Side-chain swaps in a minibinder against a NifU family Fe-S cluster assembly protein

The target was a bacterial SUF system NifU family Fe-S cluster assembly protein.

Target sequence: MSSALDDMYREVILDHYRAPRGKKPLEKTDITSTGHNPACGDELELDLAVEDGKVAGVHVDCKGCAISTASASMLAETVKGMPLDDAIRLAEAVRKMLKGEEVELPEDLGDLEALKGVRQFPVRIKCALLAWLTLIEGMKRYRDGQTDTAGTVVSTEQDEPTTT

Starting binder: GESVEERGKRILREMLSALGVKDEKEIRFEQEEFSIMYRAFMKGEASEKEFRNFLDNAYNNHASELKDKKKIEEARRLLEELFNLVVEEKRQ

In silico complex, binder last:
Amino acid sequence: MSSALDDMYREVILDHYRAPRGKKPLEKTDITSTGHNPACGDELELDLAVEDGKVAGVHVDCKGCAISTASASMLAETVKGMPLDDAIRLAEAVRKMLKGEEVELPEDLGDLEALKGVRQFPVRIKCALLAWLTLIEGMKRYRDGQTDTAGTVVSTEQDEPTTT
Amino acid sequence: GESVEERGKRILREMLSALGVKDEKEIRFEQEEFSIMYRAFMKGEASEKEFRNFLDNAYNNHASELKDKKKIEEARRLLEELFNLVVEEKRQ
Repeated sequence: MSSALDDMYREVILDHYRAPRGKKPLEKTDITSTGHNPACGDELELDLAVEDGKVAGVHVDCKGCAISTASASMLAETVKGMPLDDAIRLAEAVRKMLKGEEVELPEDLGDLEALKGVRQFPVRIKCALLAWLTLIEGMKRYRDGQTDTAGTVVSTEQDEPTTT
Repeated sequence: GESVEERGKRILREMLSALGVKDEKEIRFEQEEFSIMYRAFMKGEASEKEFRNFLDNAYNNHASELKDKKKIEEARRLLEELFNLVVEEKRQ
């Protein structure tokens, strides 16, 4: 029943909290993006290395709760190796799913599926969103050719599409 | 009796109640987060600063909804009680 599935999702989240992925420093950084959740003080720095149009490496530095940490960890292990366009599409789908929109996630997401379990805790949705909003902004700025991405800070309180 | 970890979970529940958290699944998740951090702290795998940050984040996740100021002050007091409880246990 849904309770057993929720228990499984919780255990995956807690595993990523105990043993976060994406902690190996990068030798080369092509994208740096920073985000914060002003409601609780969670902060994330996300660094990506890009090679041949793909995410070659991911480093995350998360100062936050178990859900923020696990979400960043799942992001790091899931998007490594992806073409940039695929990583952006995935991140936008995860954002929509967390915000309660109807969206189909790819079936082969491994541990990332467990983020669906955060929806049972509405106050924690922003914790899960932080990493994905940070990725979306960093990658969009990179694709737009912006050379200085280090000064931009994404806020979970201002989650709006960049249309201009 | 009640171990320090169990007492810590109870104080955490009281803090969350003061902040208006009523969902039992949500309280249990916070208590599991606490257990993981508590054990890491007692083993020396997490610093006192990291333990403090954990507690502050747990408080801030729920205090940001700007509820009754008296209850917010009660929750802050419970936060400090929980911190002191665990730090004193570590010193023994």

Every structure was predicted and every effect came from comparing modelled interfaces, so nothing here was measured.

The first round swapped I to Y at position 36, in the binder's second helix, where isoleucine lay against the target's L14, Y17 and R18. Binding was predicted to be impaired, and the swap was dropped. Tyrosine kept Y17 and R18 but lost L14, while binder N61 lost target C40. The larger ring probably fitted this patch less well.

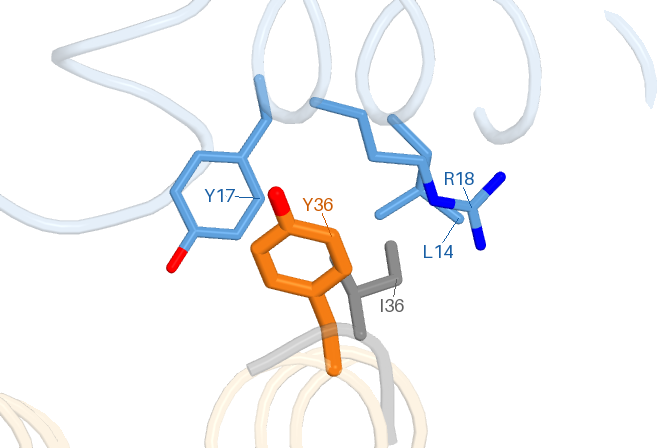
I to Y at position 36, with the old side chain gray, the new one orange, and target L14, Y17 and R18 blue. Here and below, any dashes link polar atoms that lie close in one sampled model; the discussion ignores those that don't recur across predictions.

Round two swapped E to V at position 26, where the second helix met target F121. The computed consequence for complex formation was a large loss, so E26 stayed. The variant could not be placed reliably on the target, leaving no contacts to explain the result.

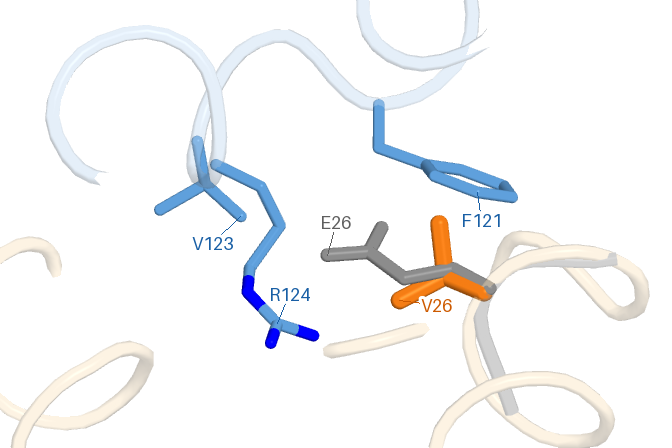
E to V at position 26, overlaid on the earlier pose, near target F121, V123 and R124.

Round three tried E to P at position 26, replacing the same contact with target F121. The prediction flagged a possible large loss of affinity, and proline was discarded. Again no dependable binding arrangement emerged. Proline can disrupt a helix, but valine also fared badly, so both may have lacked glutamate's reach or its greater ease in a helix.

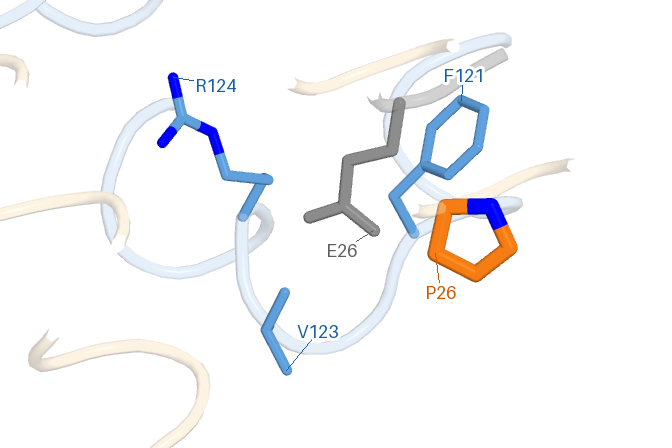
E to P at position 26, near target F121, V123 and R124.

Round four swapped K to Y at position 25, a second-helix residue that only grazed target D6, Q120 and F121. Predicted binding was severely impaired, and K25 remained. The modelled complex was too uncertain to interpret, though a flexible positive side chain may suit the acidic D6 better than a ring does.

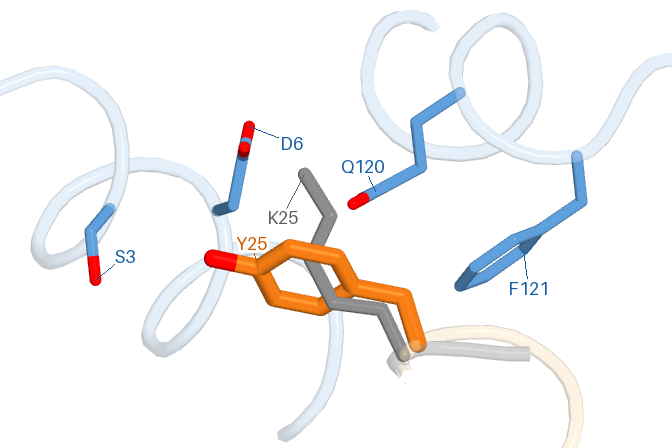
K to Y at position 25, overlaid on the earlier pose, near target D6, Q120 and F121.

Round five swapped E to D at position 33, also in the second helix. Glutamate rested on target A66, hydrogen-bonded to its backbone and formed a salt bridge with target R124. For complex formation, the swap meant a large predicted loss, and it was rejected. No trustworthy placement was found. Aspartate keeps the charge but is one carbon shorter, which suggests that reach mattered.

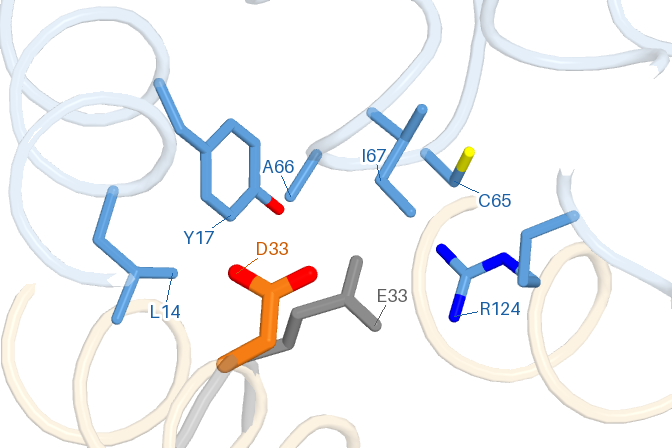
E to D at position 33, overlaid on the earlier pose, near target L14, A66 and R124.

Round six moved to the third helix with S to K at position 64, where serine touched target A39. The swap registered as possibly neutral for predicted affinity and was not kept. Lysine only brushed A39, and binder N60 and N61 both lost target C40, so these contacts seemed to contribute little at this stage.

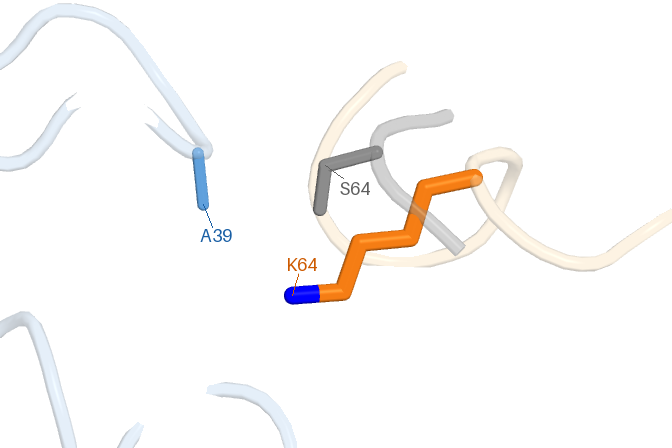
S to K at position 64, beside target A39.

Round seven swapped N to K at position 60, where the third helix leaned on target C40. Binding was expected to be preserved, which left N60 in place. Lysine still met C40, although binder N61 no longer did. The position apparently had room for a longer, charged side chain without profiting from it.

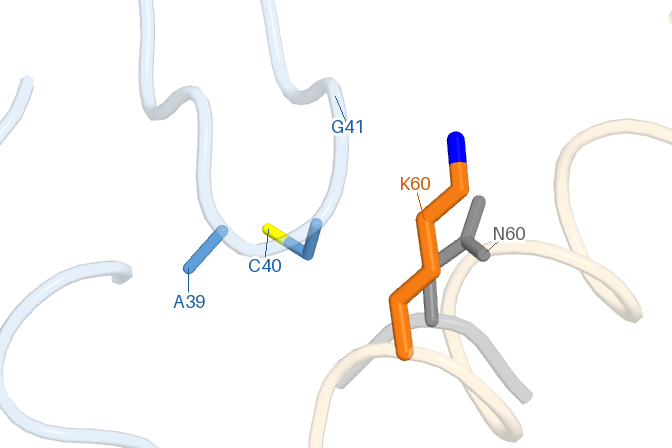
N to K at position 60, near target A39, C40 and G41.

Round eight swapped R to H at position 28, a second-helix residue with no consistent target contact. The modelled effect on complex formation was negligible, and R28 stayed. Histidine settled against target R10 while binder E32 lost its packing there, perhaps an even trade.

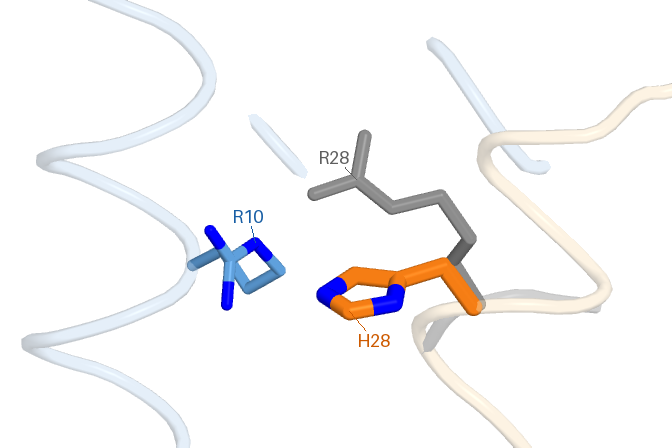
R to H at position 28, beside target R10.

Round nine swapped E to I at position 33, removing the carboxylate that bonded to target R124 and the A66 backbone. The computation pointed to a possible affinity loss, so the starting binder remained the best design so far. Isoleucine touched target L14 and A66, while binder M37 gained target Y17 and binder N57 gained target C65. This packing may have partly offset the missing polar bonds.

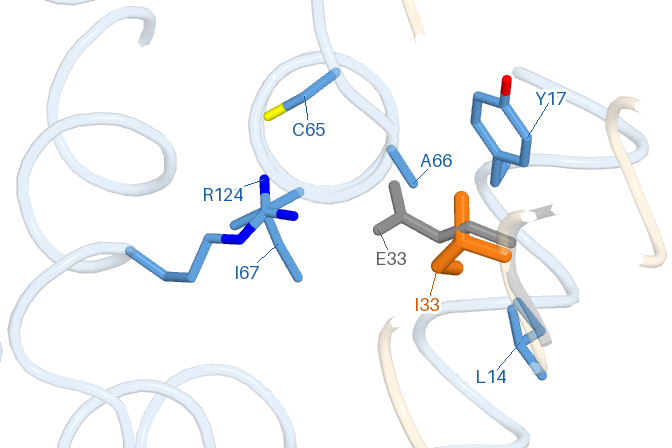
E to I at position 33, near target L14, Y17, C65, A66 and R124.

Round ten swapped H to Y at position 62 in the third helix, where histidine scarcely reached target V123. Binding was predicted to improve, and Y62 was carried forward. Tyrosine lay against V123, and binder N57 picked up target C40. The larger ring probably covered the nonpolar valine more fully.

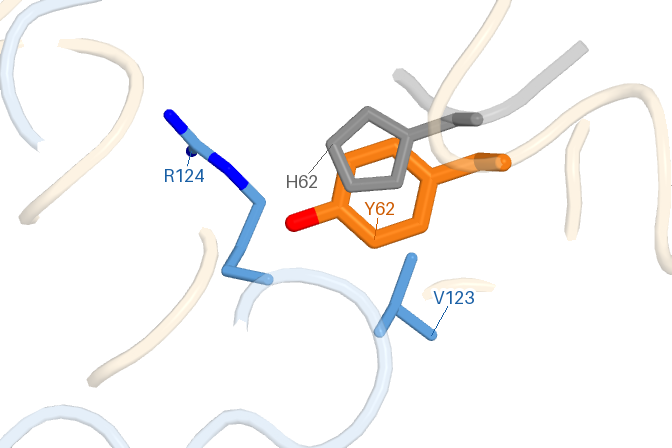
H to Y at position 62, near target V123 and R124.

Round eleven swapped N to H at position 61, the neighbouring residue, which contacted target C40 and R124. The computed result for complex formation was a gain, so the best design so far now held H61 and Y62. Histidine kept both contacts, added target C65 and C127, and hydrogen-bonded to R124. Its flat, polar ring seemed to fill the space among the cysteines while still offering a bonding partner.

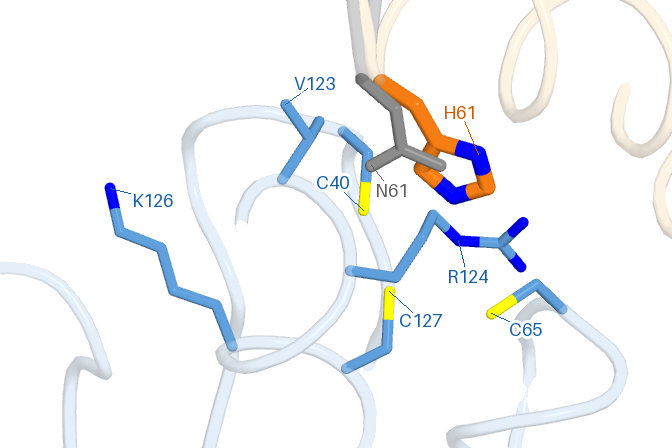
N to H at position 61, near target C40, C65, R124 and C127.

Round twelve swapped H to E at position 61, replacing the ring that met those three target cysteines and R124. A possible large drop in affinity was predicted, and H61 stayed. Glutamate retained C40 and formed a salt bridge with R124, but lost C65 and C127 and brought its charge near target D42. Binder N57 lost its hydrogen bond to D42 and binder N60 lost C40, though binder R28 gained a salt bridge with target D7. Lost packing and repulsion probably outweighed the new bridges.

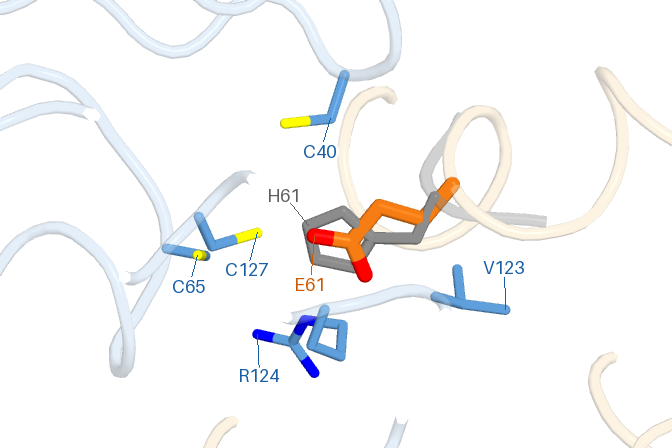
H to E at position 61, near target C40, C65, R124 and C127.

Round thirteen swapped N to W at position 57 in the third helix. Asparagine sat against target C40 and hydrogen-bonded to its backbone and to target D42. Modelled binding was essentially preserved, and the swap was not adopted. Tryptophan lay on target K63 and G64 instead, apparently exchanging one set of contacts for another of similar worth.

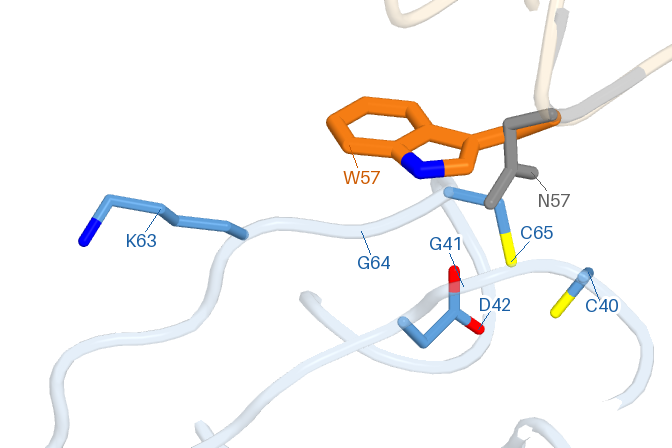
N to W at position 57, near target C40, D42, K63 and G64.

Round fourteen swapped I to W at position 36, where isoleucine still contacted target L14, Y17 and R18. Complex formation suffered a large predicted loss, and I36 was retained. Like tyrosine, tryptophan kept Y17 and R18 but lost L14. Binder F29 and E32 also lost L14, while binder S64 gained target A39. The bulky ring may have levered the second helix away from the leucine.

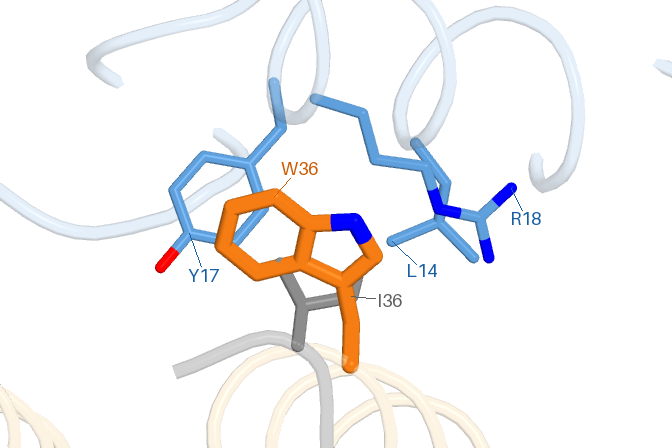
I to W at position 36, near target L14, Y17 and R18.

Round fifteen swapped H to I at position 61, where histidine touched target C40, C65, R124 and C127. The prediction warned of a possible steep fall in affinity, and the swap was set aside. Isoleucine met target C40, V123 and R124, but missed the other two cysteines and the hydrogen bond. Nonpolar bulk alone seemed a poor substitute for the ring.

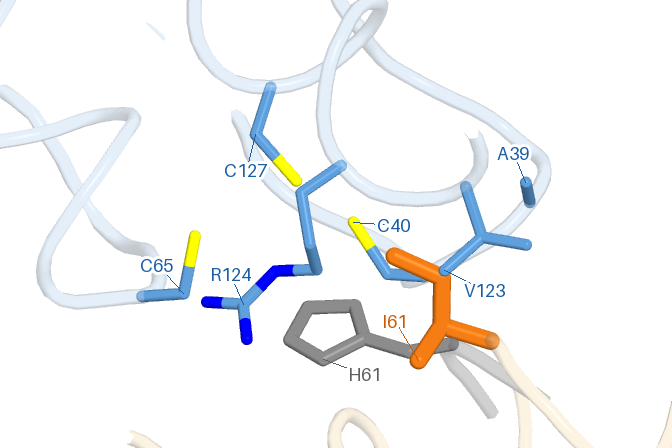
H to I at position 61, near target C40, C65, V123, R124 and C127.

Round sixteen tried H to Q at position 61, again replacing the ring between the target's cysteines and R124. Binding was computed to be greatly impaired, so H61 remained. Glutamine kept C40 and R124, including the hydrogen bond, yet lost C65 and C127. This suggests that the bond was insufficient without those two contacts, which only histidine made.

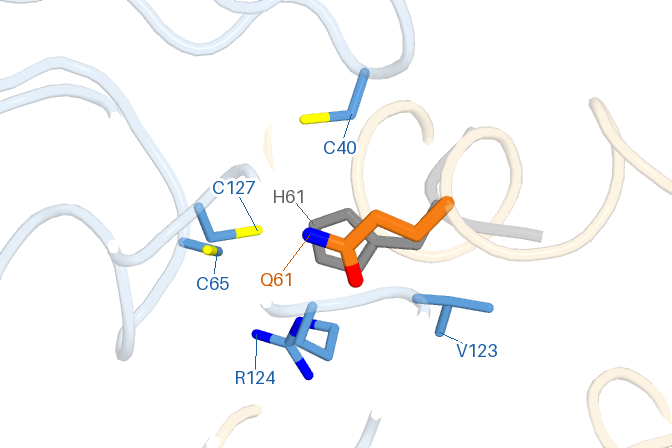
H to Q at position 61, near target C40, C65, R124 and C127.

Round seventeen swapped N to I at position 57, removing the amide that bonded to target D42 and the C40 backbone. The expected consequence for complex formation was a gain, and I57 was kept. Isoleucine spread across target C40, G41, D42 and G64. Glycines leave the backbone accessible, and close packing there probably outweighed the lost hydrogen bonds. Unlike tryptophan, isoleucine reached G64 without giving up C40.

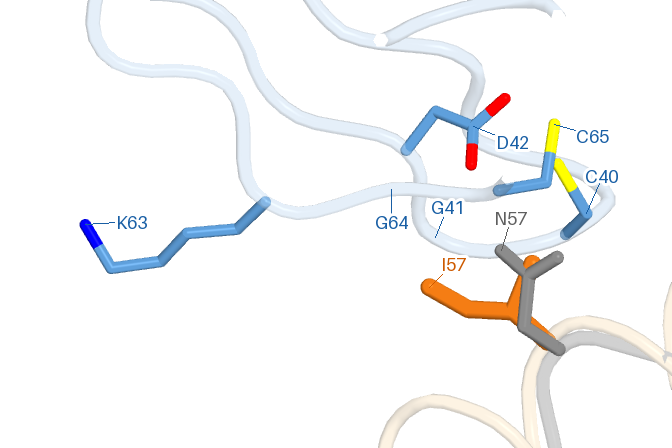
N to I at position 57, near target C40, G41, D42 and G64.

The best design overall combined I57, H61 and Y62. Its interface was modelled with confidence, and it was predicted to bind far better than the starting binder.

Final binder: GESVEERGKRILREMLSALGVKDEKEIRFEQEEFSIMYRAFMKGEASEKEFRNFLDIAYNHYASELKDKKKIEEARRLLEELFNLVVEEKRQ

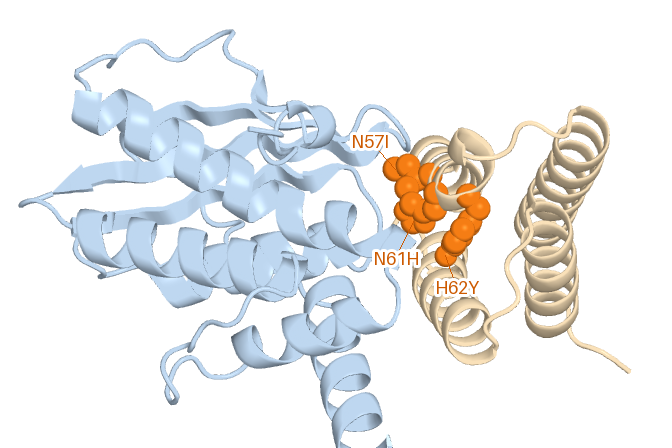
The final complex, with the target pale blue, the binder pale orange and the side chains that differ from the start as orange spheres.

For this target, the predictions favored leaving the binder's second helix as it began. There, K25 paired with target D6 in the final model and joined E26 against target F121. E33 needed both length and a carboxylate to link target R124 with the A66 backbone, and position 36 suited a compact, branched hydrophobe against target L14, Y17 and R18. Binder F29 covered target R10, I13, L14, I67 and F121, while binder E30 and E32 formed salt bridges with target R124 and R10 respectively, though these three were never varied.

On the third helix, the predictions favored a branched nonpolar residue at 57 against the target's glycines, histidine at 61 among its cysteines, and tyrosine at 62 over its V123. The swaps tried at binder positions 28, 60 and 64 made little difference. The choices they disfavored were tyrosine at 25, valine or proline at 26, a shortened or nonpolar side chain at 33, large aromatics at 36, and replacements at 61 that gave up target C65 and C127.